Engineer: What is the starting design, and how does it sit?

Analyst: It is a nanobody against dUTP diphosphatase from Mycoplasmoides. All structures and changes in binding here are predictions, not measurements. Which sequences do you have?

Engineer: The target is: MSKIITWDLSPLLIEQSKLDLYIHTKKNTNYQITWHQRLVALFVELNELANETKCFKYWSNNKKIDLTKVLEEYIDSLHFCLSLILYYQLPSQISFQLVEKLDDSQLSEKFLELNLSLQKTTCATTFNSWLQKFLELSYQLGFDQKKVFDKYYEKCQINFSRQDNNY

The starting nanobody, numbered straight along the chain without an antibody scheme, is: EVQLVESGGGLVQPGGSLRLSCAASDYISNVISMGWYRQAPGKGREFVAAILGTGTTLYADSVKGRFTISRDNSKNTVYLQMNSLRAEDTAVYYCAASVLNGTYRQYWGQGTQVTVSS

Analyst: The nanobody lies along a helical face of the target. Its CDR1 residue Ile32 rests against target Ile14 and Ser17, framework Phe47 against Leu21 and Thr25, and CDR2 Leu58 against Leu21 and Tyr22. From CDR3, Leu100 meets target Ser10 and Ile14, and Tyr104 meets Leu86, while Gly102 and Thr103 reach a target loop at Ser92 and Gln89 respectively.

Engineer: That design is our first reference. Its Leu52, in CDR2, only grazes target Leu21. Will the target be bound less tightly after L52V?

Analyst: No, more tightly, the prediction says, and the mutation enters the reference. Val52 settles against target Lys18. Lysine has a long hydrocarbon stem below its charge, and the compact valine probably fits against it better than leucine does.

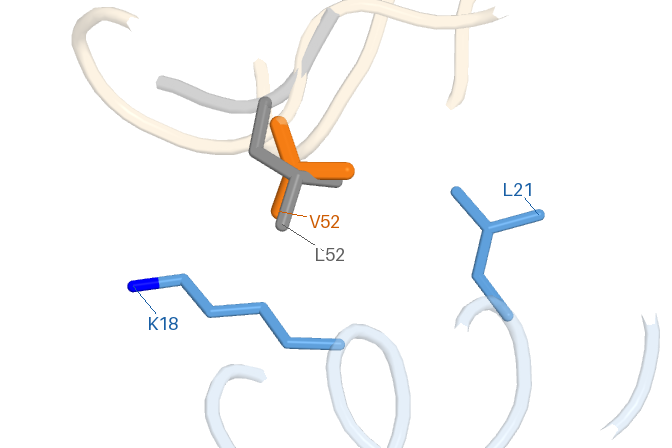
L52V beside target Lys18 and Leu21, with the old side chain gray, the new one orange and target residues blue. In every panel, a dashed line is a polar contact in that particular model; some don't hold up in repeat predictions, and the text doesn't count them.

Engineer: The nanobody's Leu100 lies against target Ser10 and Ile14. What's the binding verdict on L100N?

Analyst: Unfavorable: much weaker predicted binding. The variant cannot be placed on the target with confidence, so there are no new contacts to read. Asparagine is near leucine in size but polar, and presumably makes a poor cover for Ile14.

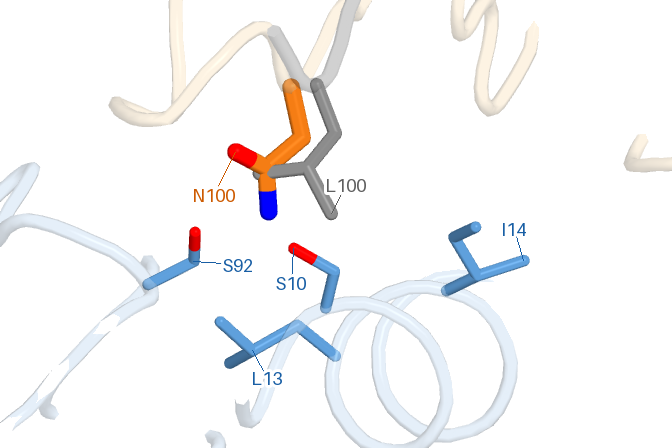
L100N with target Ser10, Leu13, Ile14 and Ser92.

Engineer: Gly102 in CDR3 hydrogen-bonds through its backbone to target Ser92, including to that residue's backbone. If G102D were made, would binding suffer?

Analyst: Yes, predicted binding would suffer. Asp102 keeps those hydrogen bonds, so the contacts don't explain the loss. The loop may prefer glycine's flexibility, or the charge may be awkward so close to the target.

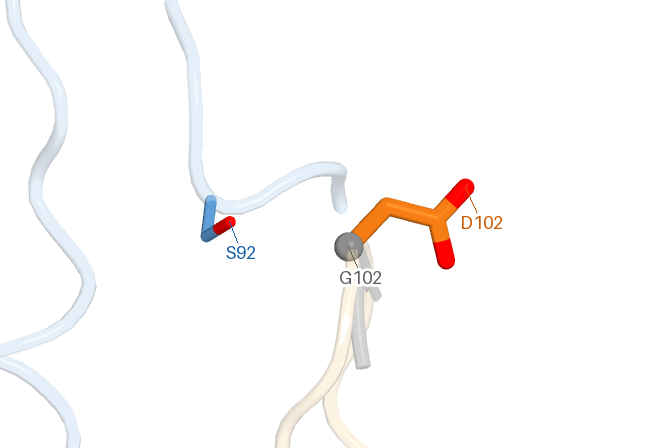
G102D with target Ser92.

Engineer: Back to the nanobody's Leu100, over target Ser10 and Ile14. Characterise the binding outcome of L100P.

Analyst: Severely impaired binding is predicted, with no dependable placement of the nanobody. Proline is nonpolar, but its ring lacks leucine's reach and restricts the backbone. Either could spoil the fit of CDR3.

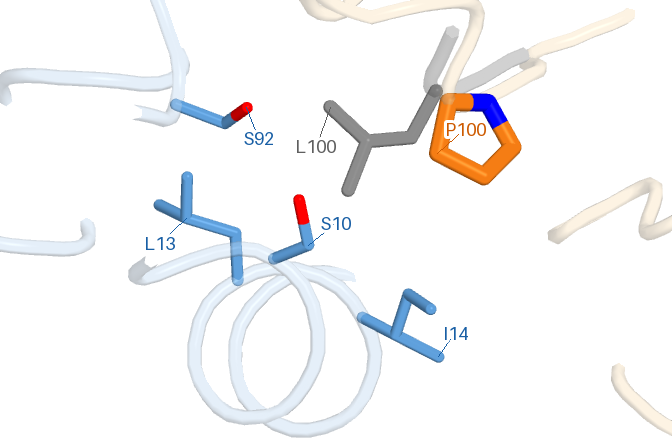
L100P laid onto the earlier design's pose, with target Ser10, Leu13, Ile14 and Ser92.

Engineer: Ser33 in CDR1 just brushes target Leu21. Will the target be bound less tightly after S33R?

Analyst: Yes, far less tightly by prediction, and how the variant would sit is uncertain. A long, charged arginine probably finds neither room nor a suitable partner beside Leu21. A residue that makes little contact can still be hard to replace.

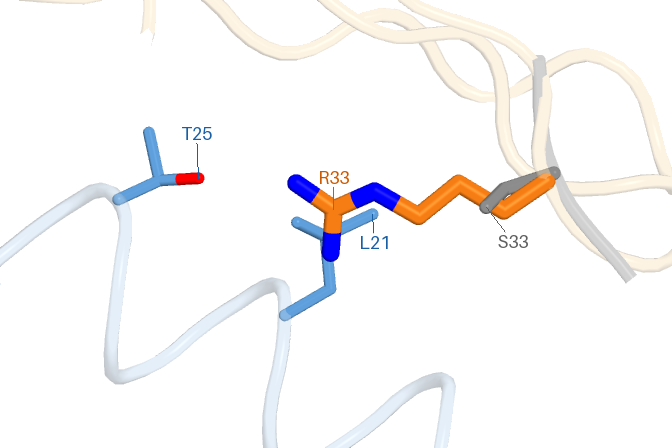
S33R laid onto the earlier design's pose, with target Leu21 and Thr25.

Engineer: Tyr59 in CDR2 has only a glancing contact with target Thr25. What's the binding verdict on Y59Q?

Analyst: Indifferent: no real change is predicted, and the reference keeps tyrosine. Gln59 is just as marginal to Thr25, which suggests that the aromatic ring adds little to the interface.

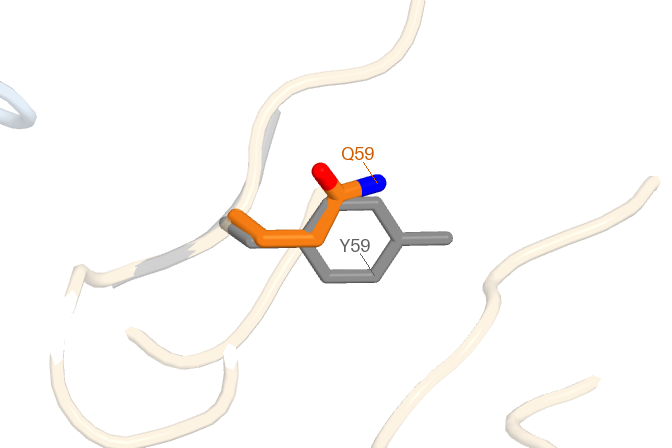
Y59Q, with no target residue close enough to be drawn.

Engineer: Thr103 in CDR3 leans on target Gln89. If T103V were made, would binding suffer?

Analyst: No, binding is expected to improve, and Val103 joins Val52 in the reference. It leans on Gln89 too. Valine has nearly threonine's shape, with a methyl in place of the hydroxyl, so the gain plausibly comes from making the same contact without shedding water from a polar group.

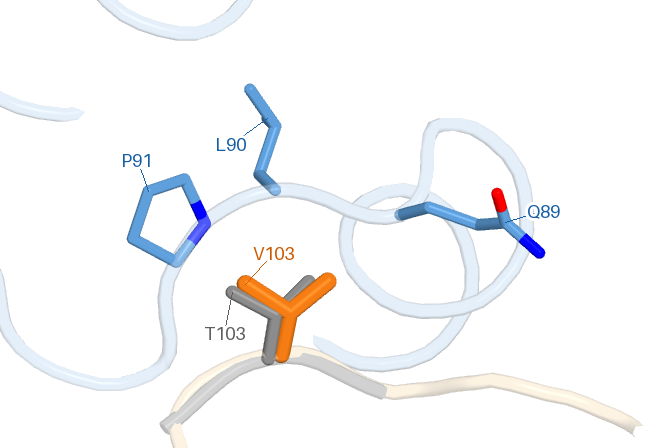
T103V with target Gln89, Leu90 and Pro91.

Engineer: Take that Val103, against target Gln89. Characterise the binding outcome of V103N.

Analyst: Badly impaired, according to the prediction. Asn103 forms a hydrogen bond to the backbone of target Gln89 and presses against Pro91, yet these don't compensate. Taking an amide out of water is costly, and valine's close nonpolar fit seems to be worth more than the new bond.

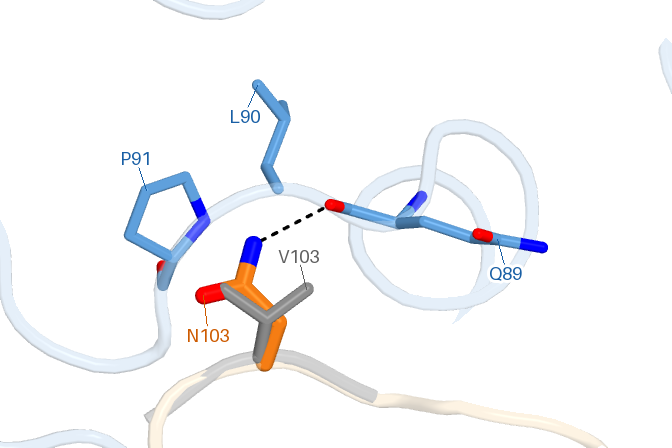
V103N with target Gln89, Leu90 and Pro91.

Engineer: In the current reference, the nanobody's Ile32 contacts target Ile14, Ser17 and Lys18. Will the target be bound less tightly after I32T?

Analyst: Yes, the modelled binding is much weaker. Thr32 only skims Ile14 and Ser17, and no longer reaches Lys18. Threonine is both shorter and more polar than isoleucine, and this round cannot separate the two effects.

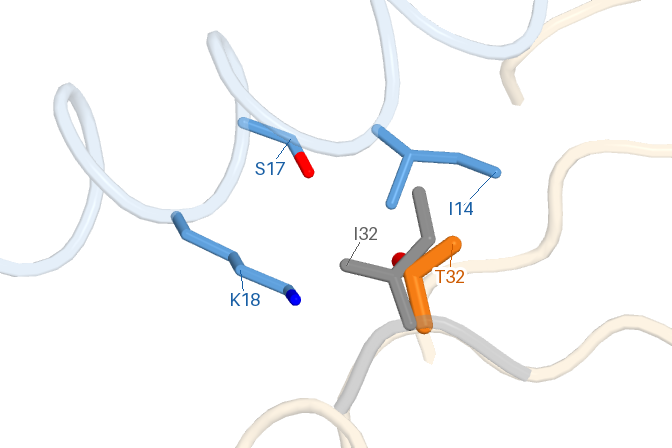
I32T with target Ile14, Ser17 and Lys18.

Engineer: What's the binding verdict on L100S, at the CDR3 leucine that covers target Ser10 and Ile14?

Analyst: Strongly unfavorable in the prediction, which yields no trustworthy arrangement of the complex. Serine is small and polar, so it would probably leave bare the patch that leucine covers.

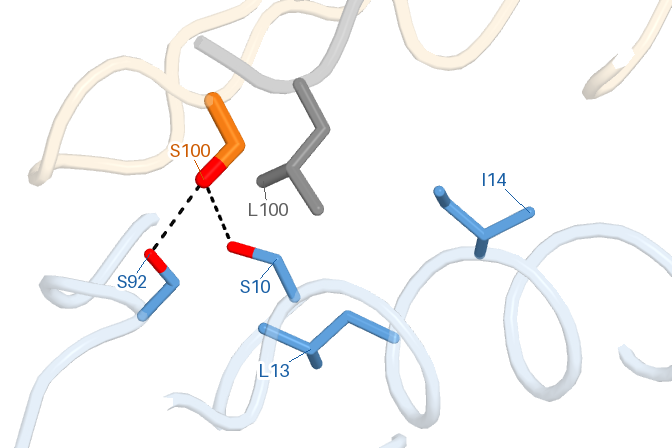
L100S with target Ser10, Leu13, Ile14 and Ser92.

Engineer: Tyr104 in CDR3 rests against target Leu86. If Y104A were made, would binding suffer?

Analyst: Yes, predicted binding would suffer greatly. Ala104 makes only faint contact with target Leu86 and Gln89, and the nanobody's Ile32 also loses its hold on target Ile14. The ring therefore appears both to supply a broad contact surface and to help seat the neighboring part of the interface.

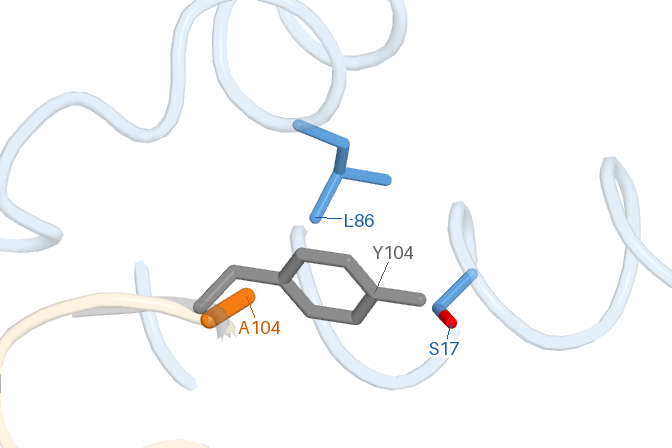
Y104A with target Ser17 and Leu86.

Engineer: The reference still has Leu100 against target Ser10 and Ile14. Characterise the binding outcome of L100R.

Analyst: Heavily impaired predicted binding, and no reliable docked position. Arginine has length, but it ends in a bulky charged group. Together with asparagine, proline and serine, it suggests that this spot needs leucine's combination of reach, shape and nonpolar surface.

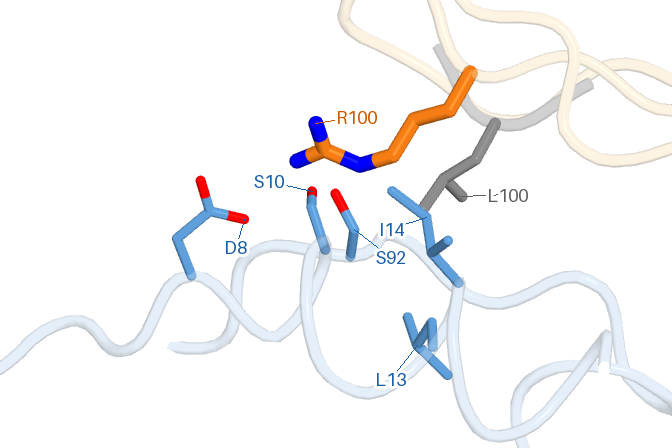
L100R laid onto the earlier design's pose, with target Asp8, Ser10, Leu13, Ile14 and Ser92.

Engineer: Gln106 in CDR3 lightly touches target Gln89. Will the target be bound less tightly after Q106E?

Analyst: No, it is predicted to be bound more tightly, so the reference now carries Val52, Val103 and Glu106. The glutamate grazes target Tyr31 as well as Gln89, but such light contacts don't account for the gain. Since the shape hardly changes, a longer-range effect of the negative charge is one possibility.

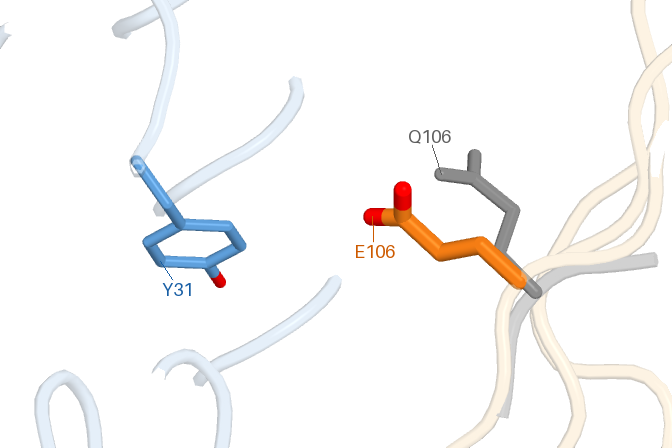
Q106E with target Tyr31.

Engineer: The nanobody's Val103 sits against target Gln89. What's the binding verdict on V103Y?

Analyst: Unfavorable: weaker computed binding. Tyr103 lies against target Leu90 and Pro91 instead of Gln89. The ring finds other surface, but apparently fits less well than valine. Among the residues tried here, the compact, wholly nonpolar one fares best.

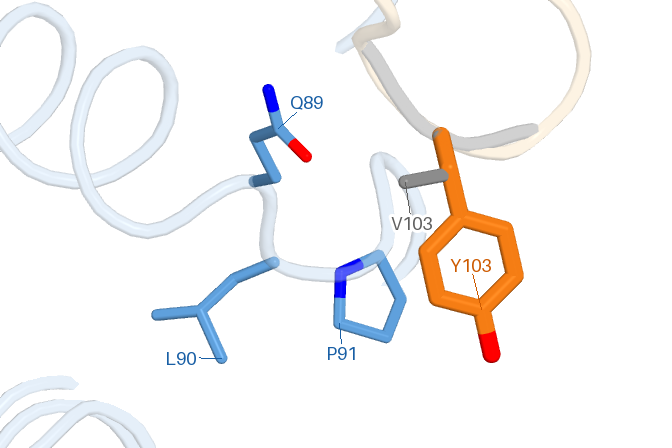
V103Y with target Gln89, Leu90 and Pro91.

Engineer: Gly53 in CDR2 is only just in contact with target Lys18. If G53S were made, would binding suffer?

Analyst: No, it is expected to hold steady, and glycine stays in the reference. Ser53 has the same faint contact with Lys18. There seems to be room for a small side chain, though serine gains nothing from it.

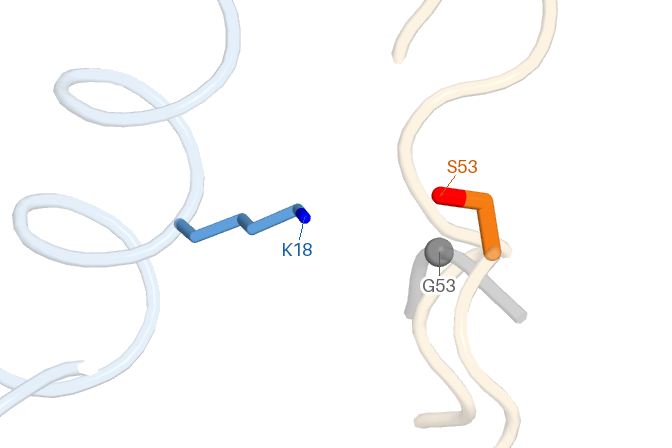
G53S with target Lys18.

Engineer: Leu58 in CDR2 nestles against target Leu21 and Tyr22. Characterise the binding outcome of L58G.

Analyst: Sharply impaired binding is predicted, and the nanobody's position on the target becomes doubtful. Glycine removes the whole side chain from a hydrophobic patch, which is the likeliest cause. It may also loosen the backbone there.

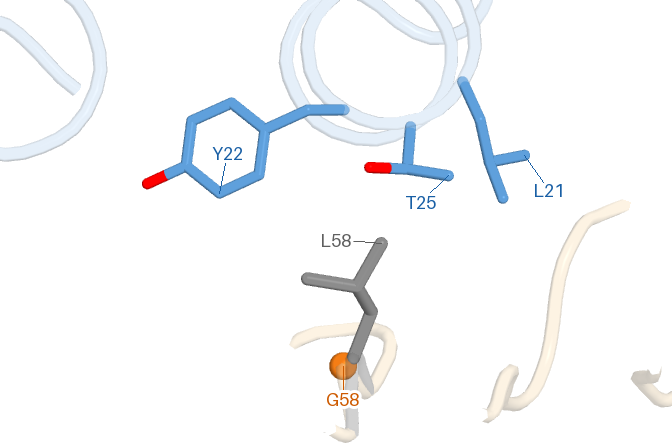
L58G laid onto the earlier design's pose, with target Leu21, Tyr22 and Thr25.

Engineer: The nanobody's Ile32 spans target Ile14, Ser17 and Lys18. Will the target be bound less tightly after I32V?

Analyst: Yes, much less tightly in the prediction. Val32 is left skimming Ile14 and Ser17, without Lys18. The nanobody's Phe47 picks up contact with target Leu21, but that doesn't make up the loss. Valine is nonpolar and just a carbon shorter than isoleucine, yet it loses the same contacts as threonine, so reach is probably what both lack.

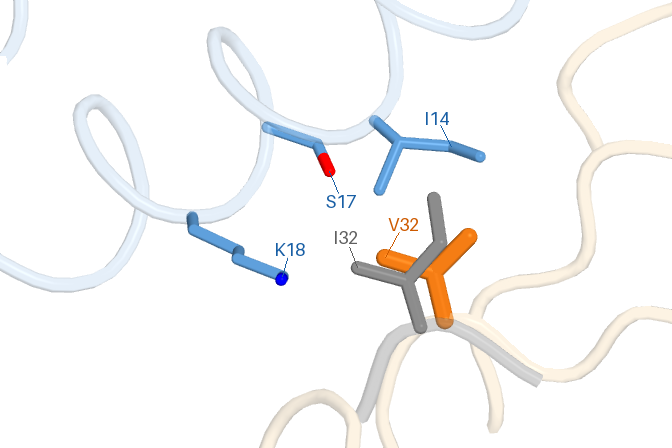
I32V with target Ile14, Ser17 and Lys18.

Engineer: Which design comes out best overall?

Analyst: The one carrying L52V, T103V and Q106E. Its predicted binding is far better than that of the starting design, and its interface is modelled with confidence.

Its sequence is: EVQLVESGGGLVQPGGSLRLSCAASDYISNVISMGWYRQAPGKGREFVAAIVGTGTTLYADSVKGRFTISRDNSKNTVYLQMNSLRAEDTAVYYCAASVLNGVYREYWGQGTQVTVSS

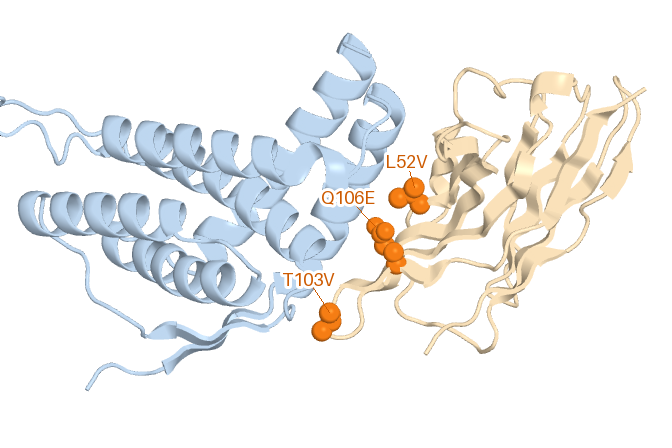
The whole final complex, with the target pale blue, the nanobody pale orange and the side chains that differ from the start as orange spheres.

Engineer: So what does this target want from a binder?

Analyst: The predictions favor well-fitted hydrophobic side chains along its helices. The nanobody's Ile32 spans target Ile14, Ser17 and Lys18, Leu58 covers Leu21 and Tyr22, Leu100 covers Ser10 and Ile14, and the ring of Tyr104 rests on Leu86. These appear to carry the interface, since every replacement tried costs a great deal. Framework Phe47 also contacts target Thr25, but its importance is untested.

Compact valines are favored at nanobody position 52, against target Lys18, and at 103, against Gln89. Glycine is preferred to aspartate at 102, where the backbone bonds to target Ser92, and glutamate to glutamine at 106, for unclear reasons. The changes tried at 53 and 59 make little difference.

The predictions argue against shortening the main hydrophobic side chains, even by a carbon at 32, and against polar residues, charges or proline at 100. They also disfavor arginine at 33, a large ring at 103, and trading a snug nonpolar contact there for a hydrogen bond.